A glutamate on a helix sits at the heart of this site, with leucines, an alanine and an arginine around it. It belongs to UPF0235 protein SAMN05428979_3401 from Alphaproteobacteria, and the binder is a nanobody. All structures and binding effects here are model predictions, not experimental findings.

Target: MNARSPRPFEQVAGGGLRLRVRVTPKAAHDRVDGVVTRDDGLCVLKLRVRAVPDKGAANRAVIAFVARLLGLPKRDVRLVSGAAARVKLLELDADAQELAARLCSICDRAG

Starting nanobody: DVQLQASGGGSVQAGGSLRLSCVASQNLSDIWSVGWYRQVPGSQRERVALIVDGITFYAGSVEGRFTISRDNAKNSIYLQMNNLKPEDSAVYYCRARDDNVYWGQGTQVTVSS

Folding the sequences together gives this model.
Amino acid sequence: MNARSPRPFEQVAGGGLRLRVRVTPKAAHDRVDGVVTRDDGLCVLKLRVRAVPDKGAANRAVIAFVARLLGLPKRDVRLVSGAAARVKLLELDADAQELAARLCSICDRAG
Amino acid sequence: DVQLQASGGGSVQAGGSLRLSCVASQNLSDIWSVGWYRQVPGSQRERVALIVDGITFYAGSVEGRFTISRDNAKNSIYLQMNNLKPEDSAVYYCRARDDNVYWGQGTQVTVSS
């Protein structure tokens, strides 16, 4: 198994990406904490966000932070799974090749 | 916020070369993606070449003929276009991306048979 580690994202039909994140709310600043591969092989991007304990506040903060990281409008970052969970699945509606390259750079620098 | 000024377009015979330049109003060091796109009237704007965090990508139709580069000291992005073909005729736009997207106004390239 000499392939690179699994990435926290994958290309979707229609030209976008799907990104898995694990979120720690109530941080002093928004930041990327790194990448973790769980025992089940699931790879996630760890994020911290400034968010209050509020319905959807953490979700909105994650969407805004990811949009900023990738230069996307917030409407192009859509939460598709994990609204009430620490691990969330986002769909990114933009050029998959450009976004994948950016995310690889972010993942490599965070670790 | 960042203004881009593209130049270097013109008319050339097939097989010829052109070099496009794009000058930014600000330092590009925090820009993580720069690139060139092109558009023929009535068609979607298509990606030609990108540099994303130092990694280059080319459209299949231009690979081996076009070279993208950037010069941070001059706040400039370039596209060297060699062995030009009539199907390369288009308006060429430079683009930069950080947490926003910035477009140049475009420069016309016309390649005649």

Numbering runs sequentially along each chain and follows no antibody scheme. That glutamate is the target's Glu98, and the binder meets it with Trp32 and Ser33 from CDR1, Leu50 and Val52 from CDR2, and Arg95 and Arg97 from CDR3. Each step edits the best design so far, called the template.

Editing the binder's Asp53 to Gln makes it bind much worse in the prediction. The CDR2 aspartate forms a salt bridge with the target's Arg102 and a hydrogen bond to Ser105, while the variant finds no reliable pose. Glutamine can hydrogen bond but has no charge, so losing the salt bridge is a likely cause.

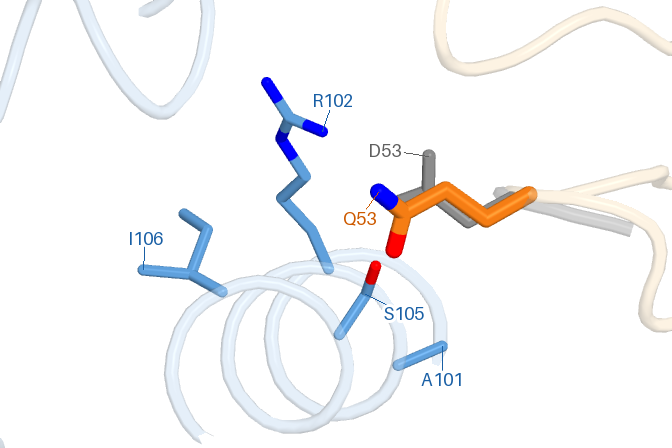
Asp53 to Gln, overlaid on the earlier pose near the target's Arg102 and Ser105, with the old side chain gray, the new one orange and target residues blue. Throughout, dashed lines are the polar contacts of just the one model drawn; only those that persist from model to model count as bonds in the text.

As a variant of the template, Ile55 to Lys is a stronger predicted binder. Neither side chain at this CDR2 position keeps steady contact with the target, though the binder's Arg97 now rests against the target's Gly71. The contacts don't really explain the gain. Lys55 joins the template.

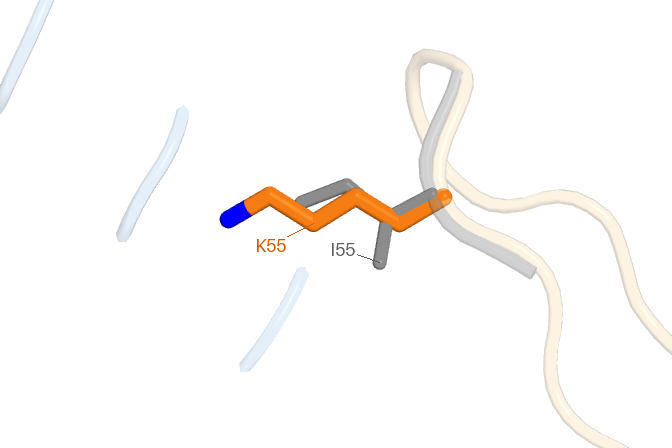
Ile55 to Lys, with no target residue close enough to draw.

Against the target, Ser33 to Val makes for a far worse predicted binder. Serine hydrogen bonds to the target's Glu98. Valine has no hydroxyl to offer and adds a greasy branch beside the carboxylate, which may be why the model can't place the variant with confidence.

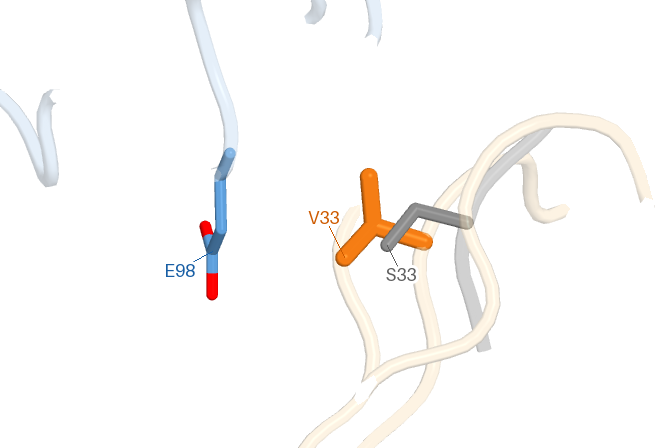
Ser33 to Val beside the target's Glu98.

Let's talk about Phe57 to Tyr. It hurts predicted binding. The CDR2 phenylalanine lies across the target's Gln97 and Ala101, and tyrosine keeps only Ala101. The binder's Tyr37 gains a hydrogen bond to the target's Asp95 and Ser33 nestles against Glu98, but Val52 slips off that glutamate. The added hydroxyl seems to disturb the fit.

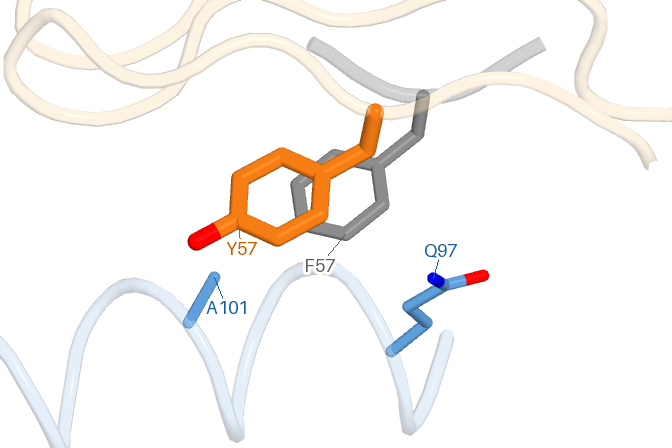
Phe57 to Tyr near the target's Gln97 and Ala101.

The computed affinity of the Phe57 to His variant comes out behind the template's. Histidine also holds the target's Ala101 and lets go of Gln97, while the binder's Ser33 again settles against Glu98. A smaller, more polar ring probably covers this patch less well.

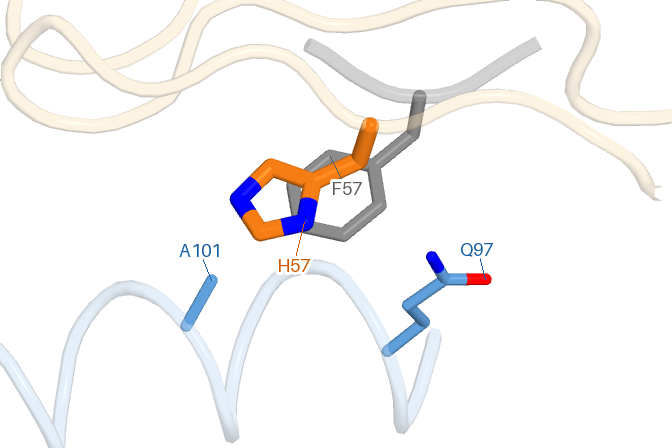
Phe57 to His near the target's Gln97 and Ala101.

Editing Val52 to Leu makes the nanobody bind much worse in the model. Valine tucks against the target's Glu98, Ala101 and Arg102, and with leucine no dependable pose emerges. Both are hydrophobic, so the trouble is probably leucine's extra length and different branching.

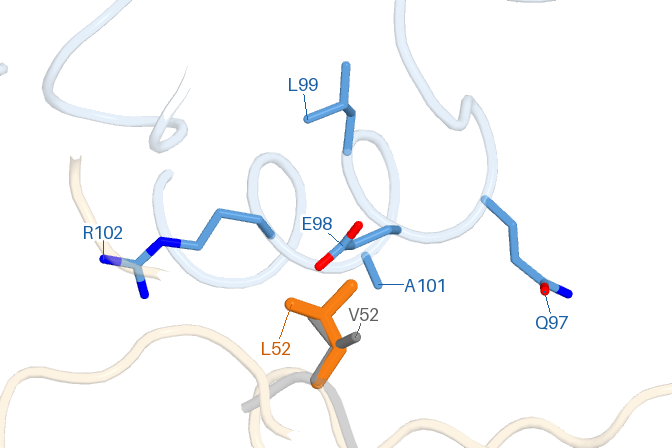
Val52 to Leu, overlaid on the earlier pose near the target's Glu98, Ala101 and Arg102.

The Phe57 to Gly variant is a weaker predicted binder than the template. Removing the ring gives up the target's Gln97 and Ala101. The binder's Val52 also leaves Glu98, and CDR3 loosens at the target's Gly71, losing packing from Arg97 and a backbone hydrogen bond from the binder's Asp98. The ring appears to help seat the wider interface.

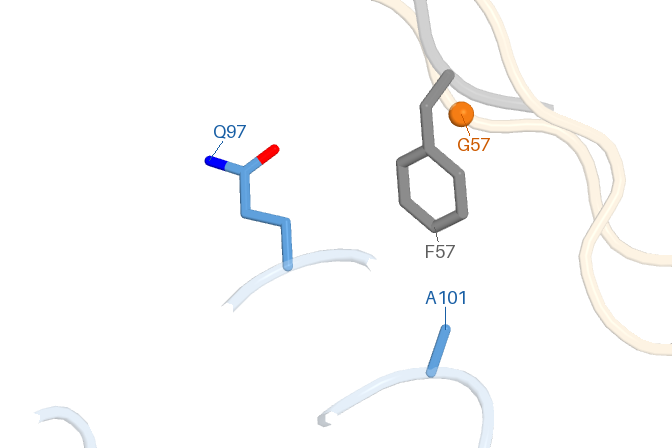
Phe57 to Gly near the target's Gln97 and Ala101.

Trp32 to Asp makes for a far worse binder in the prediction. Tryptophan spreads over the target's Leu70, Glu98 and Arg102, whereas the variant has no convincing pose. Aspartate removes that broad surface and brings negative charge near Glu98, and either could do the damage.

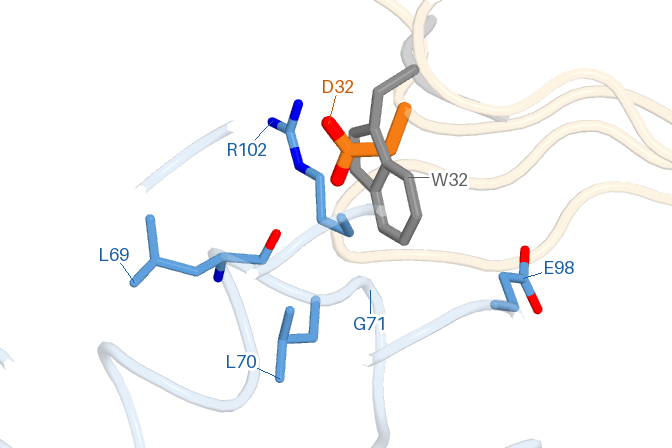
Trp32 to Asp, overlaid on the earlier pose near the target's Leu70, Glu98 and Arg102.

Consider Ser33 to Glu. It badly hurts predicted binding. A hydroxyl that bonds to the target's Glu98 becomes a carboxylate likely to repel it, and the pose turns uncertain. Taken with valine, this suggests the position needs a small hydrogen bond donor.

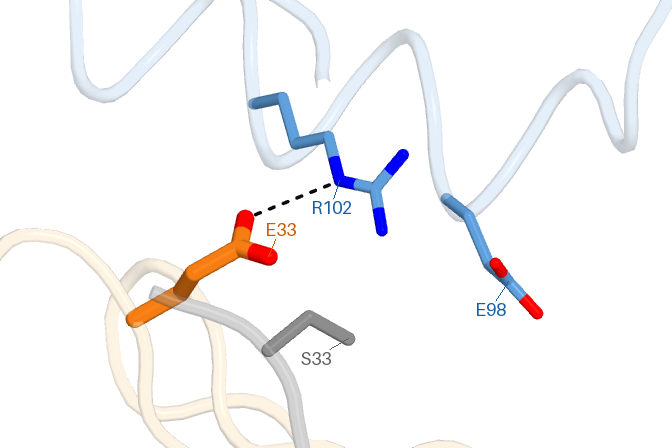
Ser33 to Glu near the target's Glu98 and Arg102.

The expected affinity of the Arg97 to His variant falls far behind the template's. This CDR3 arginine forms a salt bridge with the target's Glu98 and hydrogen bonds to the backbone of Gly71, lying against both. Histidine, shorter and mostly neutral, probably can't link them, and no trustworthy pose results.

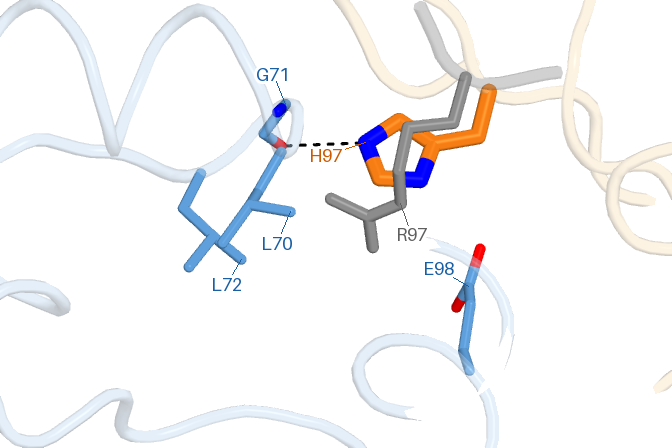
Arg97 to His near the target's Gly71 and Glu98.

Editing Asp99 to Val makes the nanobody bind better in the model. The CDR3 aspartate leans on the target's Arg68, while valine sits against Gly71 and Leu72, a loop surface that plausibly suits a nonpolar group. The binder's Trp32 trades the target's Leu70 for a hydrogen bond to the Gly71 backbone. At Glu98, Ser33 moves in as Leu50 and Val52 draw back. Val99 enters the template.

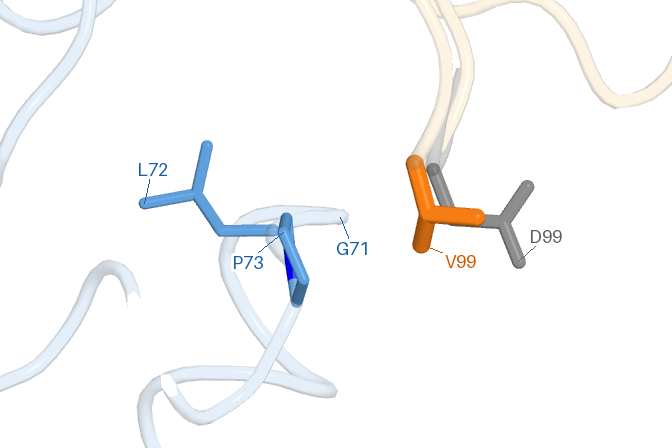
Asp99 to Val near the target's Gly71, Leu72 and Pro73, with the old binder overlaid on the new pose.

The Lys55 to Ser variant is a much weaker predicted binder. In the current template, lysine forms a salt bridge with the target's Asp108, while serine makes no lasting contact. The binder's Trp32 returns to Leu70, and Leu50 and Val52 to Glu98, without making up the loss. Reach and positive charge seem useful here, which may also account for lysine beating isoleucine.

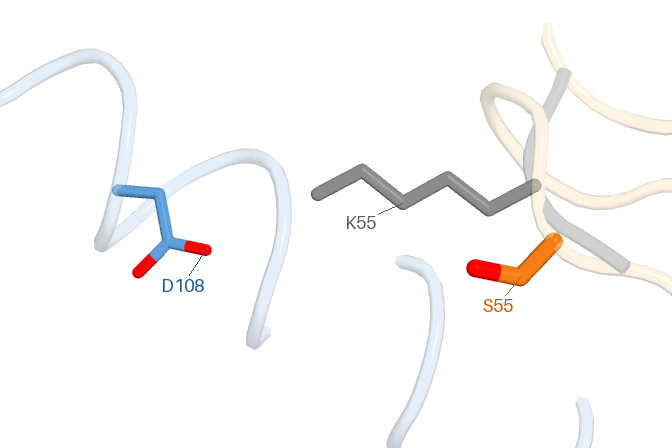
Lys55 to Ser near the target's Asp108.

Against the target, Asp53 to Gly makes for a far worse predicted binder. Glycine gives up the salt bridge to the target's Arg102 and the contact with Ser105, and the model can't settle on a pose. Glutamine and glycine differ greatly in size but both lack the charge, which points to the carboxylate.

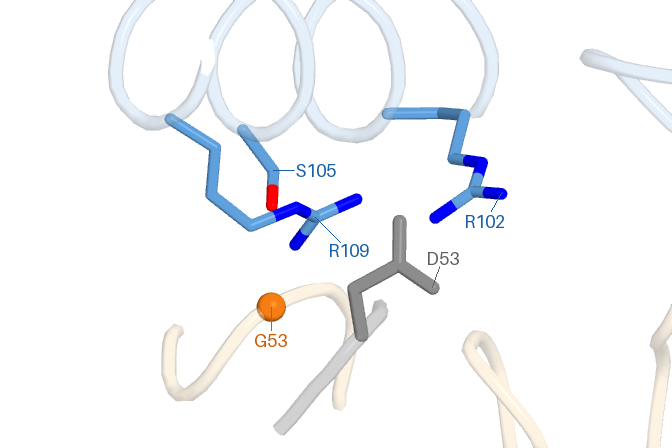
Asp53 to Gly near the target's Arg102, Ser105 and Arg109.

Let's look at Arg97 to Gln. It sharply hurts predicted binding. In this template the arginine only grazes the target, around Gly71 to Pro73, Asp76, Ala94 and Glu98, yet the variant can't be placed reliably. Such light contacts don't explain so large a loss, though a positive charge near those acidic residues may still matter.

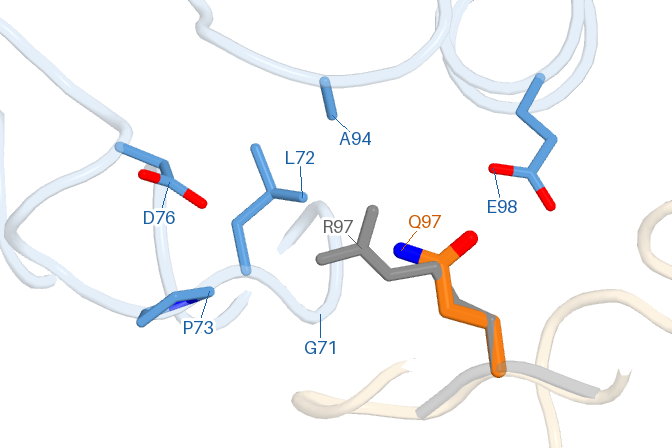
Arg97 to Gln, overlaid on the earlier pose near the target's Gly71, Asp76 and Glu98.

The computed affinity of the binder's Asp98 to Gly variant comes out ahead of the template's. This CDR3 aspartate just brushes the target's Gly71, whereas glycine makes a backbone-to-backbone hydrogen bond with it. The binder's Trp32 swaps its Gly71 bond for Leu70, Leu50 and Val52 regain the target's Glu98, and Val99 leaves Leu72. Aspartate made the same backbone bond in an earlier template, so glycine may simply ease it, through flexibility or by removing a negative charge. Gly98 is carried forward.

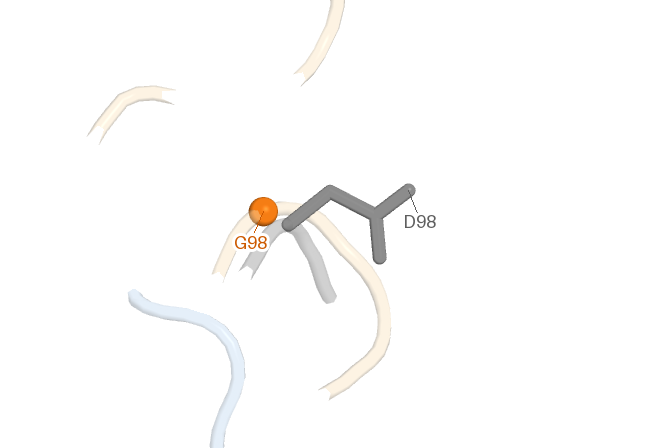
The binder's Asp98 to Gly, with the old binder overlaid on the new pose and no target residue close enough to draw.

Editing Asn100 to Arg leaves predicted binding about the same. Neither side chain at this CDR3 position holds on to the target, so the new charge has no evident partner. The binder's Arg97 gains some packing against the target's Gly71, to no clear benefit, and the template keeps Asn100.

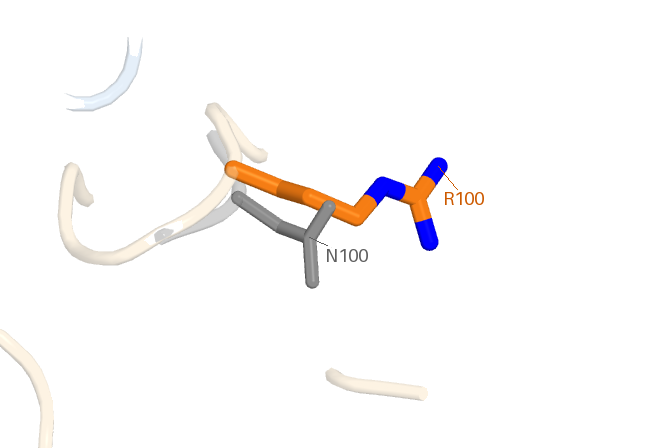
Asn100 to Arg, with no target residue close enough to draw.

As a variant of the Gly98 template, Arg97 to Gln is a much weaker predicted binder. Here the arginine again has its salt bridge to the target's Glu98 and its hydrogen bond to the Gly71 backbone. With glutamine the pose is again uncertain. Like histidine, it lacks arginine's length and dependable charge, the likely shared problem.

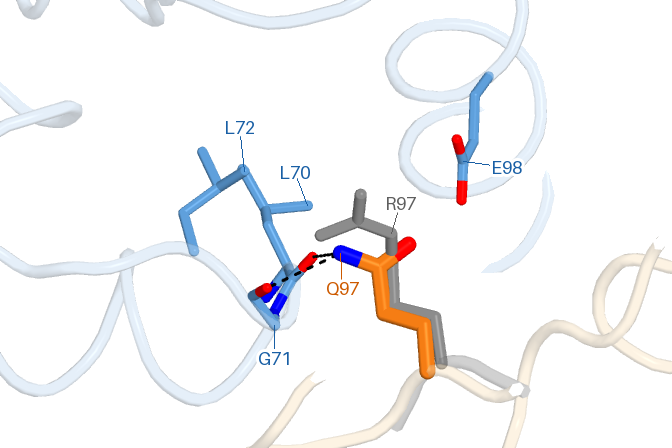
Arg97 to Gln near the target's Leu70, Gly71 and Glu98.

On this same template, Val52 to Leu makes for a far worse predicted binder. Leucine keeps valine's contacts with the target's Glu98, Ala101 and Arg102, but its neighbors pay: the binder's Trp32 loses Glu98, and Phe57 loses Gln97 and Ala101. The longer side chain seems to prop the surfaces apart, which would fit the earlier result too.

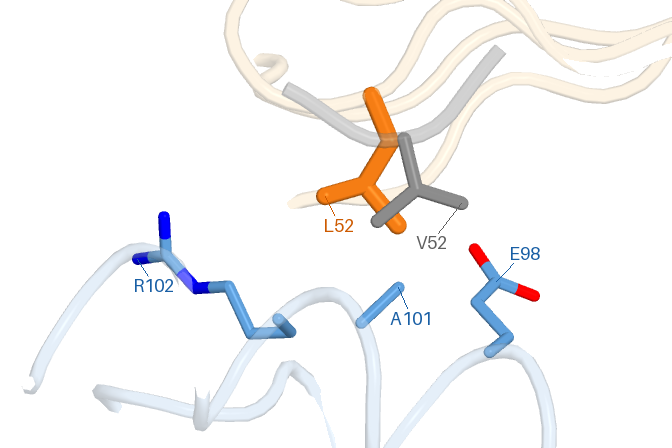
Val52 to Leu near the target's Glu98, Ala101 and Arg102.

The best design overall combines Ile55 to Lys, Asp98 to Gly and Asp99 to Val. It is predicted to bind far better than the starting nanobody, with a confidently modelled interface.

Final nanobody: DVQLQASGGGSVQAGGSLRLSCVASQNLSDIWSVGWYRQVPGSQRERVALIVDGKTFYAGSVEGRFTISRDNAKNSIYLQMNNLKPEDSAVYYCRARGVNVYWGQGTQVTVSS

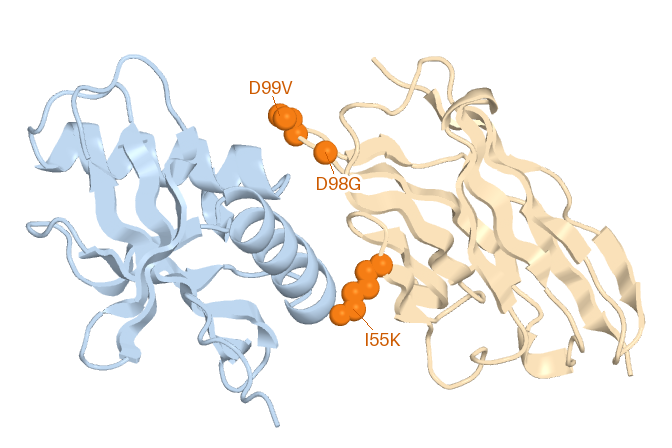
The final complex, with the target pale blue, the binder pale orange and the side chains that differ from the start as orange spheres.

So what does this target want? The predictions favor surrounding its Glu98 with a small hydrogen bond donor, the binder's Ser33, and a long positive side chain, Arg97, which also reaches the target's Gly71. They favor an acid at binder position 53 to meet Arg102. The nonpolar contacts need the right shapes: a broad tryptophan at 32, a compact valine at 52 and a plain phenyl ring at 57. The binder's Leu50 and Arg95 also engage Glu98, and framework Arg47 binds the target's Asp95 and Gln97, but none of these is tested by an edit.

Around that core, the predictions favor lysine at binder position 55, and glycine and valine over the aspartates at 98 and 99, although Lys55 and Val99 show no steady contact in the final model. They argue against adding acids beside the target's Glu98, removing the charge at binder position 53, 55 or 97, lengthening Val52, or replacing Phe57 with a polar ring or glycine.